Q: The target is a CoA-binding protein from Bdellovibrio bacteriovorus.

Target sequence: MKEKVAILGASKNPERYSYLALKMLQEYGHTVFPVNPGLNEIEGVPVTASLSDLQGIDTVTLYMNPKNLEPHVDKIIKLKPRRVIFNPGTESREIETALQNAGIETLEACTLVMLRTNQFEK

Starting minibinder: DKKVKEKLFKVFKKQFEDYMGEVVTNKELKKIIRKLLKKAIKKYDENDDEYPMKVYEYVGKKLIKLRKELLKKQ

Co-folded model of the target and the binder:
């Protein structure tokens, strides 16, 4: 089933993994909502400043380190996605526990690899 | 770094054990991941803020290719 996916830490730099994730999620037919307060668009896709502006998100995929992620945790909880994916380098046991306590599934995995191995939609 | 290497190893094993289980045992998979991680760690700059993801994607691409090759031999 195709998902609505928010990318927290989205980038317009084609060398960044969050940019590659945007392109690949779209290629696999998902609807992508890039989030970055410093950007208006990425390759014609509208960018929102905050998770607070979104609703109905199935997956939030994280592309920022845990220190920068801290201010967004309450917004993720209010958004109530089905799951949150911690890509390599974004992991925090404290944040994962907070999300799990709010009833949100957490997964430590690489989103690009999940897509390439058909594990994303499971 | 030793801490990053062990953390990535655990994530790789968890993400790939079912996917690779059709073609290799868990013992074989652990050996393959350790070899690939050793190569990837030397390949990329550890001061890069995307270093964990670069290492992960290098290993992941190699495992995906290996699985395709082994499935052809079945």
């Amino acid at each position: 089933m195709k998902e609505k996916v928010a990318i927290l830490g989205a980038s317009k730099n084609p060398e960044r993994y969050s940019y590659l994730a945007l392109k690949m999620l779209q290629e696999y037919g998902h609807t992508v909502f890039p989030v970055n307060p410093g950007l208006n668009e990425i390759e014609g896709v509208p960018v929102t400043a905050s998770l607070s502006d979104l609703q109905g998100i199935d997956t939030v995929t994280l592309y920022m380190n845990p220190k920068n992620l801290e201010p967004h945790v309450d917004k993720i909880i209010k958004l109530k996605p089905r799951r949150v994916i911690f890509n390599p380098g974004t992991e925090s046991r404290e944040i994962e526990t907070a999300l799990q306590n709010a009833g949100i599934e957490t997964l430590e995995a690489c989103t690009l690899v999940m897509l390439r191995t058909n594990q994303f939609e499971k | 770094d030793k801490k990053v290497k062990e953390k990535l190893f655990k994530v790789f094993k968890k993400q790939f054990e079912d996917y690779m289980g059709e073609v290799v045992t868990n013992k074989e998979l652990k050996k393959i991941i350790r070899k690939l991680l050793k190569k990837a760690i030397k390949k990329y700059d550890e001061n890069d803020d995307e270093y964990p993801m670069k290492v992960y994607e290098y290993v992941g691409k190699k495992l995906i290719k290996l699985r395709k090759e082994l499935l052809k031999k079945q």

A: Every structure and outcome here reflects a computed view of the interface, not a laboratory measurement.

Q: What happens when the binder's Tyr19 goes to Arg and Lys54 to Val?

A: Predicted affinity is much lower. Tyr19, in a loop, rests on target Thr117, and Lys54, on helix 3, lies against target Tyr17. The variant cannot be placed reliably, so neither swap can be singled out. The starting design remains the baseline.

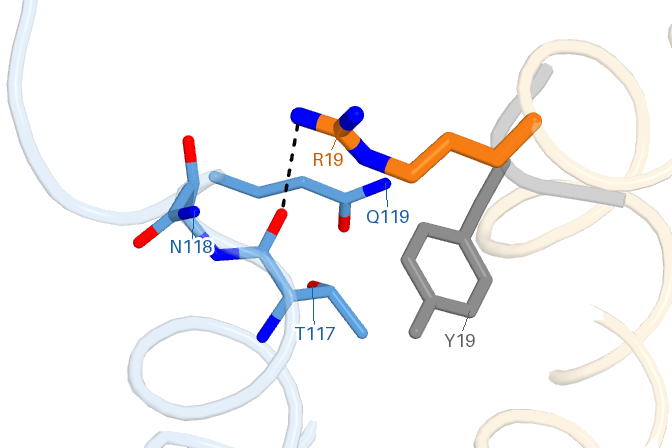
Tyr19 to Arg near target Thr117, Asn118 and Gln119, with the old side chain gray, the new one orange and target residues blue. Here and below, any dashes link polar atoms that lie close in one sampled model; the text goes by what most predictions agree on, which may be fewer bonds.

Q: What about Val11 to Thr with Tyr56 to Phe?

A: This pair outperforms the baseline in silico, and both swaps carry forward. On helix 1, Thr11 only grazes target Glu108, where valine sat snugly, while binder Lys7 gains a salt bridge to it. On helix 3, Phe56 keeps tyrosine's contacts with target Pro88, Cys110 and Val113. Dropping the hydroxyl may suit that nonpolar patch, though either swap could be responsible.

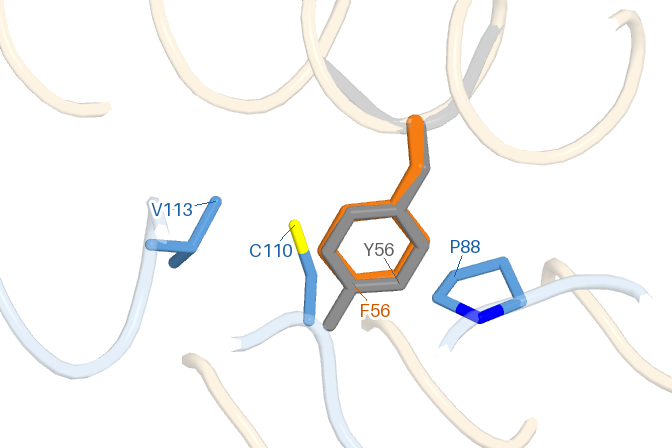
Tyr56 to Phe beside target Pro88, Cys110 and Val113.

Q: And Gln15 to Ser with Glu50 to Leu?

A: The predicted effect is strongly negative. Gln15, on helix 1, hydrogen-bonds to the backbone of target Cys110. The loop residue Glu50 forms a salt bridge with target Arg16 and a hydrogen bond to the backbone of target Tyr17. No dependable model of the variant emerges, but serine may be too short, and leucine's side chain can make neither polar interaction.

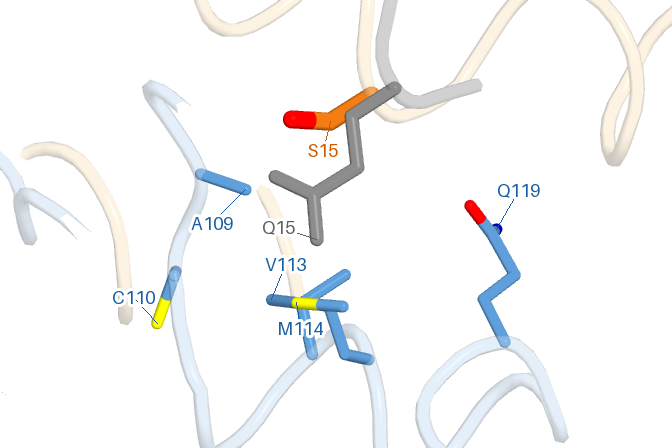
Gln15 to Ser near target Ala109, Cys110, Val113 and Gln119.

Q: How do Glu50 to Tyr and Glu57 to Asp fare?

A: They underperform badly in silico. Asp57, on helix 3, preserves the salt bridge to target Arg116. Tyr50 hydrogen-bonds to target Arg16, but that arginine loses its salt bridges to binder positions 49 and 50, which seems the likelier cost.

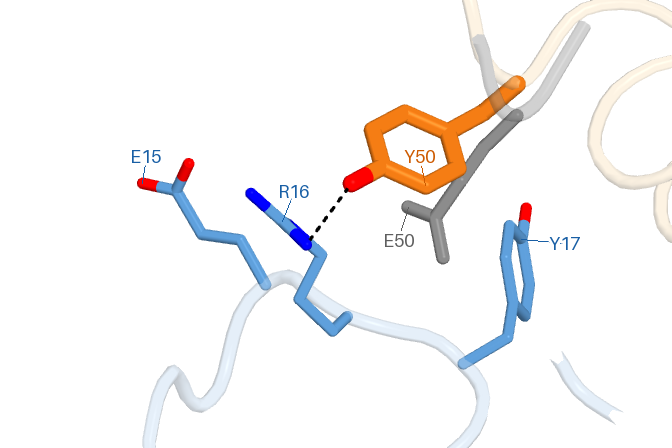
Glu50 to Tyr with target Glu15, Arg16 and Tyr17.

Q: What comes of Glu57 to Ser and Lys61 to Arg?

A: Predicted affinity is about unchanged, so the baseline stays. Ser57 still touches target Tyr17 but gives up the salt bridge to target Arg116. Lys61, on helix 3, skims that arginine, whereas Arg61 has no lasting contact. The bridge appears dispensable here.

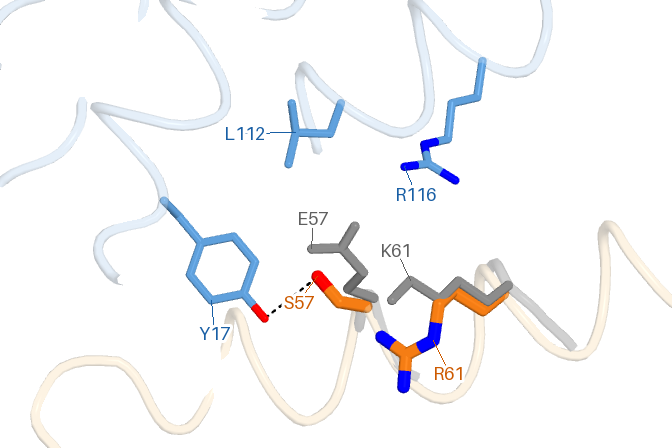
Glu57 to Ser and Lys61 to Arg near target Tyr17, Leu112 and Arg116.

Q: And the trial of Lys7 to Glu with Pro52 to Asp?

A: Predicted affinity is far lower. Lys7 lies against target Glu91 and pairs with target Glu108; Glu7 does neither, plausibly through charge repulsion. Pro52, on helix 3, fits against target Pro88 and Gly89, while Asp52 merely brushes the glycine. Either loss could matter.

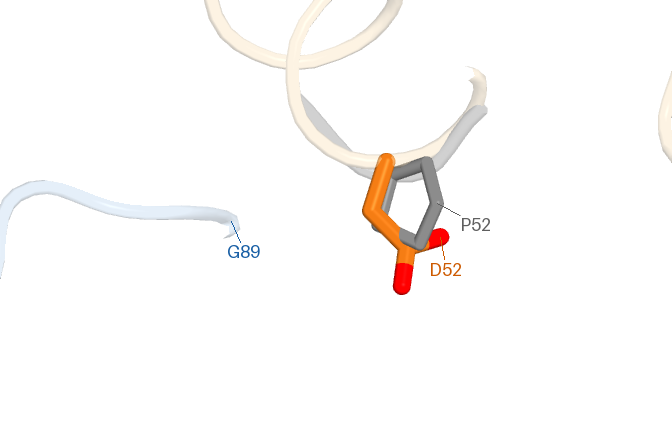
Pro52 to Asp near target Gly89, with the old binder overlaid on the new pose.

Q: What do Phe16 to Leu and Asp49 to Glu do?

A: The predicted effect is neutral, and neither is kept. Leu16, on helix 1, meets target Val113 as phenylalanine does, and Glu49, in the loop, retains the salt bridge to target Arg16. Each swap preserves the side chain's character, which probably explains the tolerance.

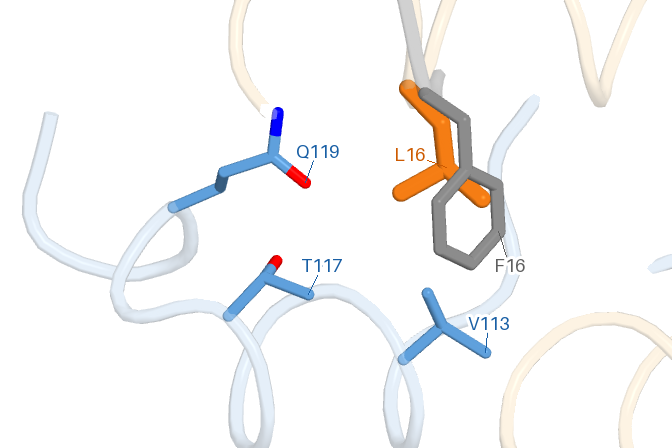
Phe16 to Leu beside target Val113, Thr117 and Gln119.

Q: How about Tyr19 to Leu with Glu50 to Arg?

A: That design underperforms by a wide margin in silico. Leu19 still reaches target Thr117. Arg50 finds a salt bridge with target Glu15, but puts a positive charge beside target Arg16, likely turning attraction into repulsion. Binder Lys7 also loses its bridge to target Glu108.

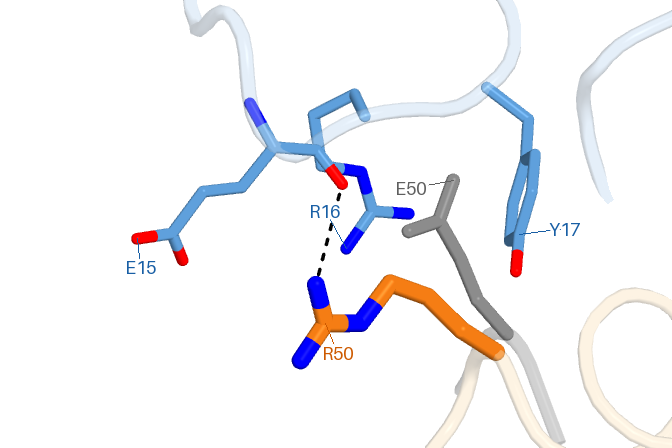
Glu50 to Arg among target Glu15, Arg16 and Tyr17.

Q: And Tyr19 to Phe with Glu50 to Arg?

A: Again, predicted affinity is much lower. Phe19 keeps both the ring and the contact with target Thr117, while Arg50 again sits close to target Arg16. With so mild a swap at position 19, suspicion falls on the charge reversal, though it is not isolated.

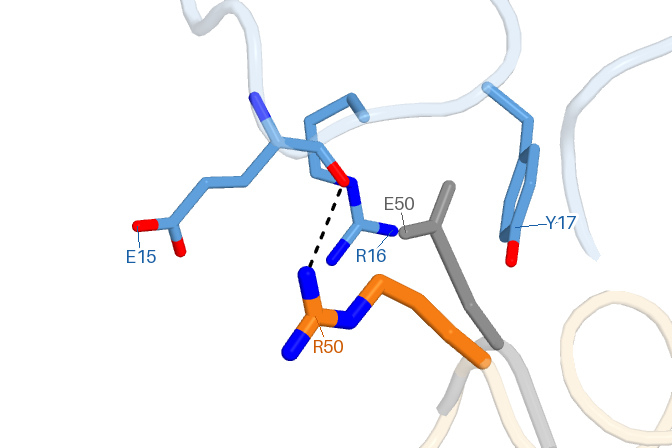
Glu50 to Arg, shown with target Glu15, Arg16 and Tyr17.

Q: What follows from Tyr19 to Asn and Met53 to Trp?

A: The predicted effect is sharply negative. Met53, on helix 3, nestles among target Tyr17, Tyr63 and Pro88, where a rigid tryptophan may not fit. Asparagine would also offer target Thr117 less surface. The variant's placement is too uncertain to confirm either idea.

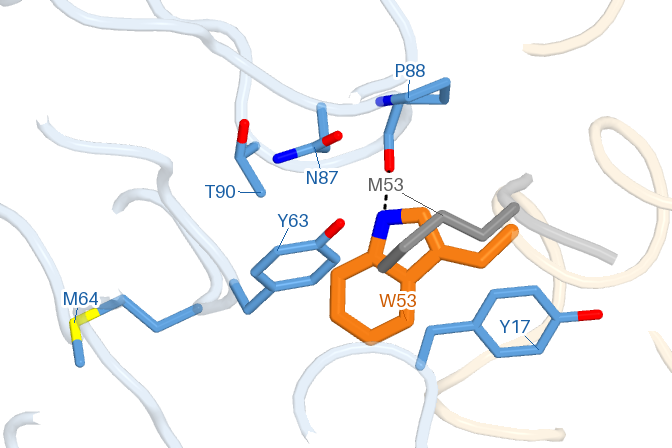
Met53 to Trp near target Tyr17, Tyr63, Asn87 and Pro88.

Q: What about Phe16 to Tyr with Phe56 to Met?

A: The pair greatly underperforms in silico. Tyr16 stays against target Val113, while Met56 loses that residue and keeps only target Pro88 and Cys110. A ring at position 56 may span the patch better, although the added hydroxyl at position 16 could also cost something.

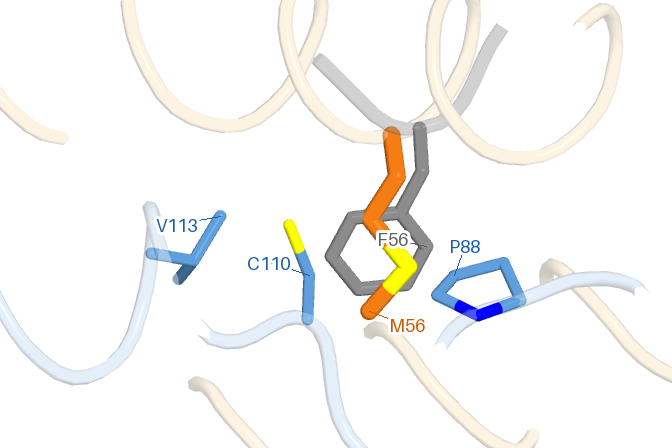
Phe56 to Met beside target Pro88, Cys110 and Val113.

Q: And Tyr19 to Asn with Glu57 to Lys?

A: Predicted affinity comes out far lower. Asn19 still contacts target Thr117, and Lys57 target Tyr17, but the salt bridge to target Arg116 is gone. Since the Ser57 design tolerates that loss, the added positive charge or the missing ring at position 19 seems more relevant.

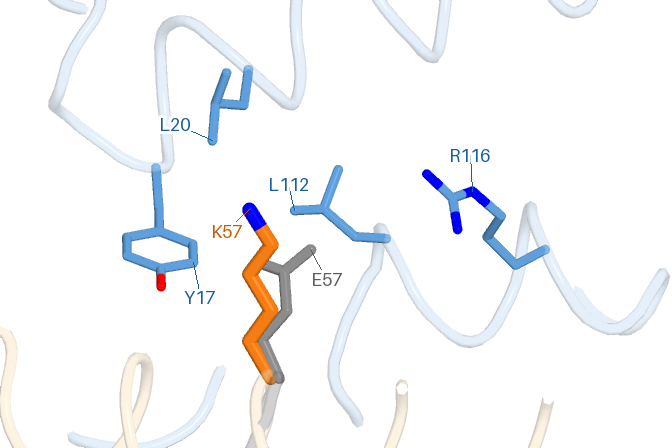
Glu57 to Lys near target Tyr17, Leu112 and Arg116.

Q: How does the trial of Gly60 to Ser and Lys61 to Glu go?

A: Its predicted effect is positive, and it becomes the baseline. On helix 3, Ser60 lightly touches target Val113, where glycine has no stable contact. Glu61 only skims target Arg116, as lysine does, but its opposite charge may suit it better. Binder Leu8 now meets target Pro88, and Met53 trades target Tyr63 for target Cys110. The credit cannot be divided between the swaps.

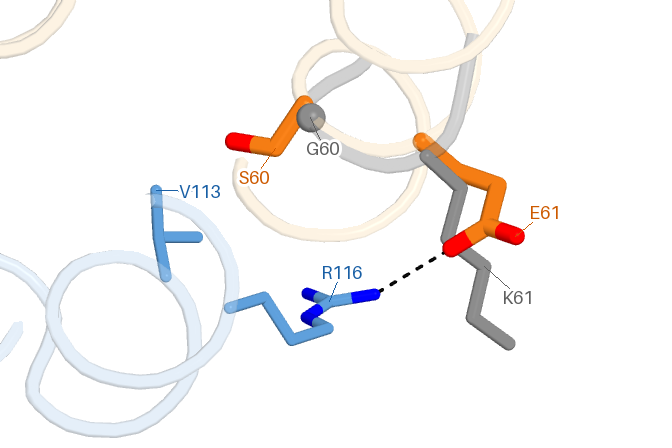
Lys61 to Glu and Gly60 to Ser with target Val113 and Arg116.

Q: What do Phe16 to His and Glu57 to Val bring?

A: Predicted affinity is lower. The smaller, more polar His16 scarcely reaches target Val113. Val57 keeps its contact with target Tyr17 but loses target Leu112 and the bridge to target Arg116. Thinner nonpolar packing may contribute.

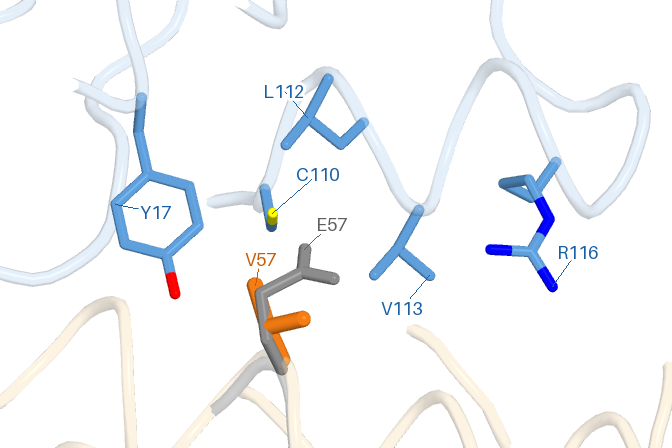
Glu57 to Val near target Tyr17, Leu112 and Arg116.

Q: And Lys7 to Arg with Ile41 to Val?

A: The design roughly matches the baseline in silico and is not adopted. Arg7 reproduces lysine's contact with target Glu91 and its salt bridge to target Glu108, suggesting either positive side chain serves. Position 41, on helix 2, has no persistent target contact before or after.

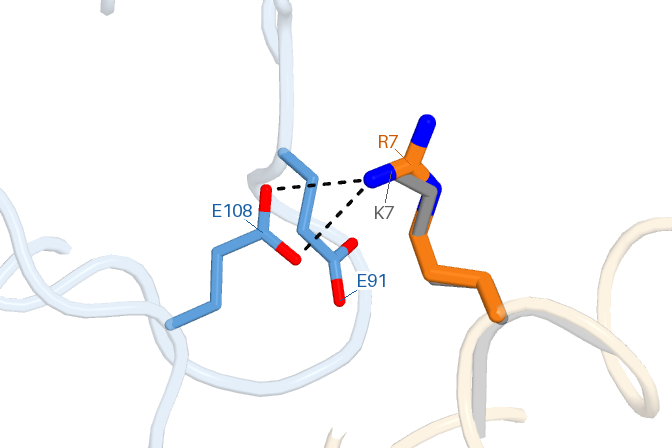
Lys7 to Arg beside target Glu91 and Glu108.

Q: What about Phe56 to Leu with Glu61 to Arg?

A: The predicted effect is heavily negative. Leu56 holds only target Pro88, giving up target Cys110 and Val113, and binder Leu8 loses touch with that proline. Arg61 brings a like charge near target Arg116. Arginine there is tolerated alongside Ser57, so the lost ring may matter more, though that earlier swap replaces lysine rather than glutamate.

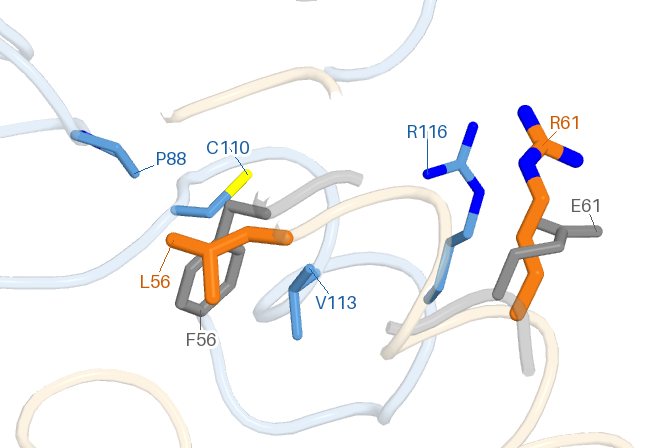
Phe56 to Leu and Glu61 to Arg with target Pro88, Cys110, Val113 and Arg116.

Q: Which design is best overall?

A: The one carrying Val11 to Thr, Tyr56 to Phe, Gly60 to Ser and Lys61 to Glu. Its predicted affinity is much higher than the starting design's, and its interface is modelled with confidence.

Final sequence: DKKVKEKLFKTFKKQFEDYMGEVVTNKELKKIIRKLLKKAIKKYDENDDEYPMKVFEYVSEKLIKLRKELLKKQ

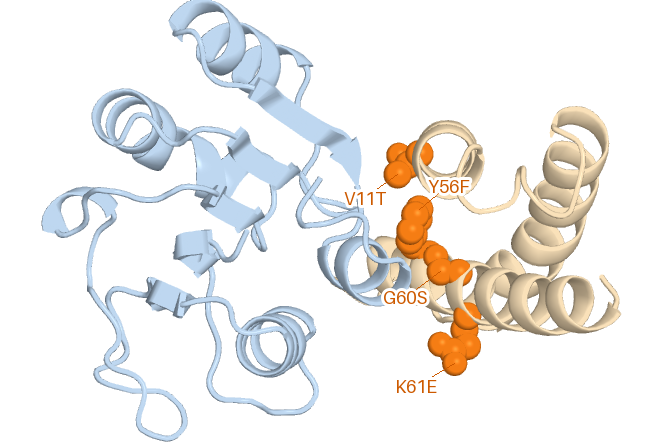
The final complex, with the target pale blue, the binder pale orange and side chains that differ from the start as orange spheres.

Q: What does this target want from a binder?

A: The swaps come in pairs, so preferences at single positions are inferences. The predictions favor nonpolar cover over target Pro88, Cys110 and Val113, supplied by binder Phe56, Pro52, Met53 and either Phe or Leu at 16. Binder Gln15 adds hydrogen bonds, and Tyr19 covers target Thr117.

Around that core, they favor complementary charges: acids at binder positions 49 and 50 for target Arg16, and Lys or Arg at 7 for target Glu108. Near target Arg116, they prefer binder Ser60 with Glu61, while the salt bridge from Glu57 looks optional.

They argue against reversing the charge at binder positions 7, 50 or 57, removing the ring at 56, or making 16 or 52 more polar. Shortening Gln15, enlarging Met53 and replacing Tyr19 also appear only in designs with much lower predicted affinity.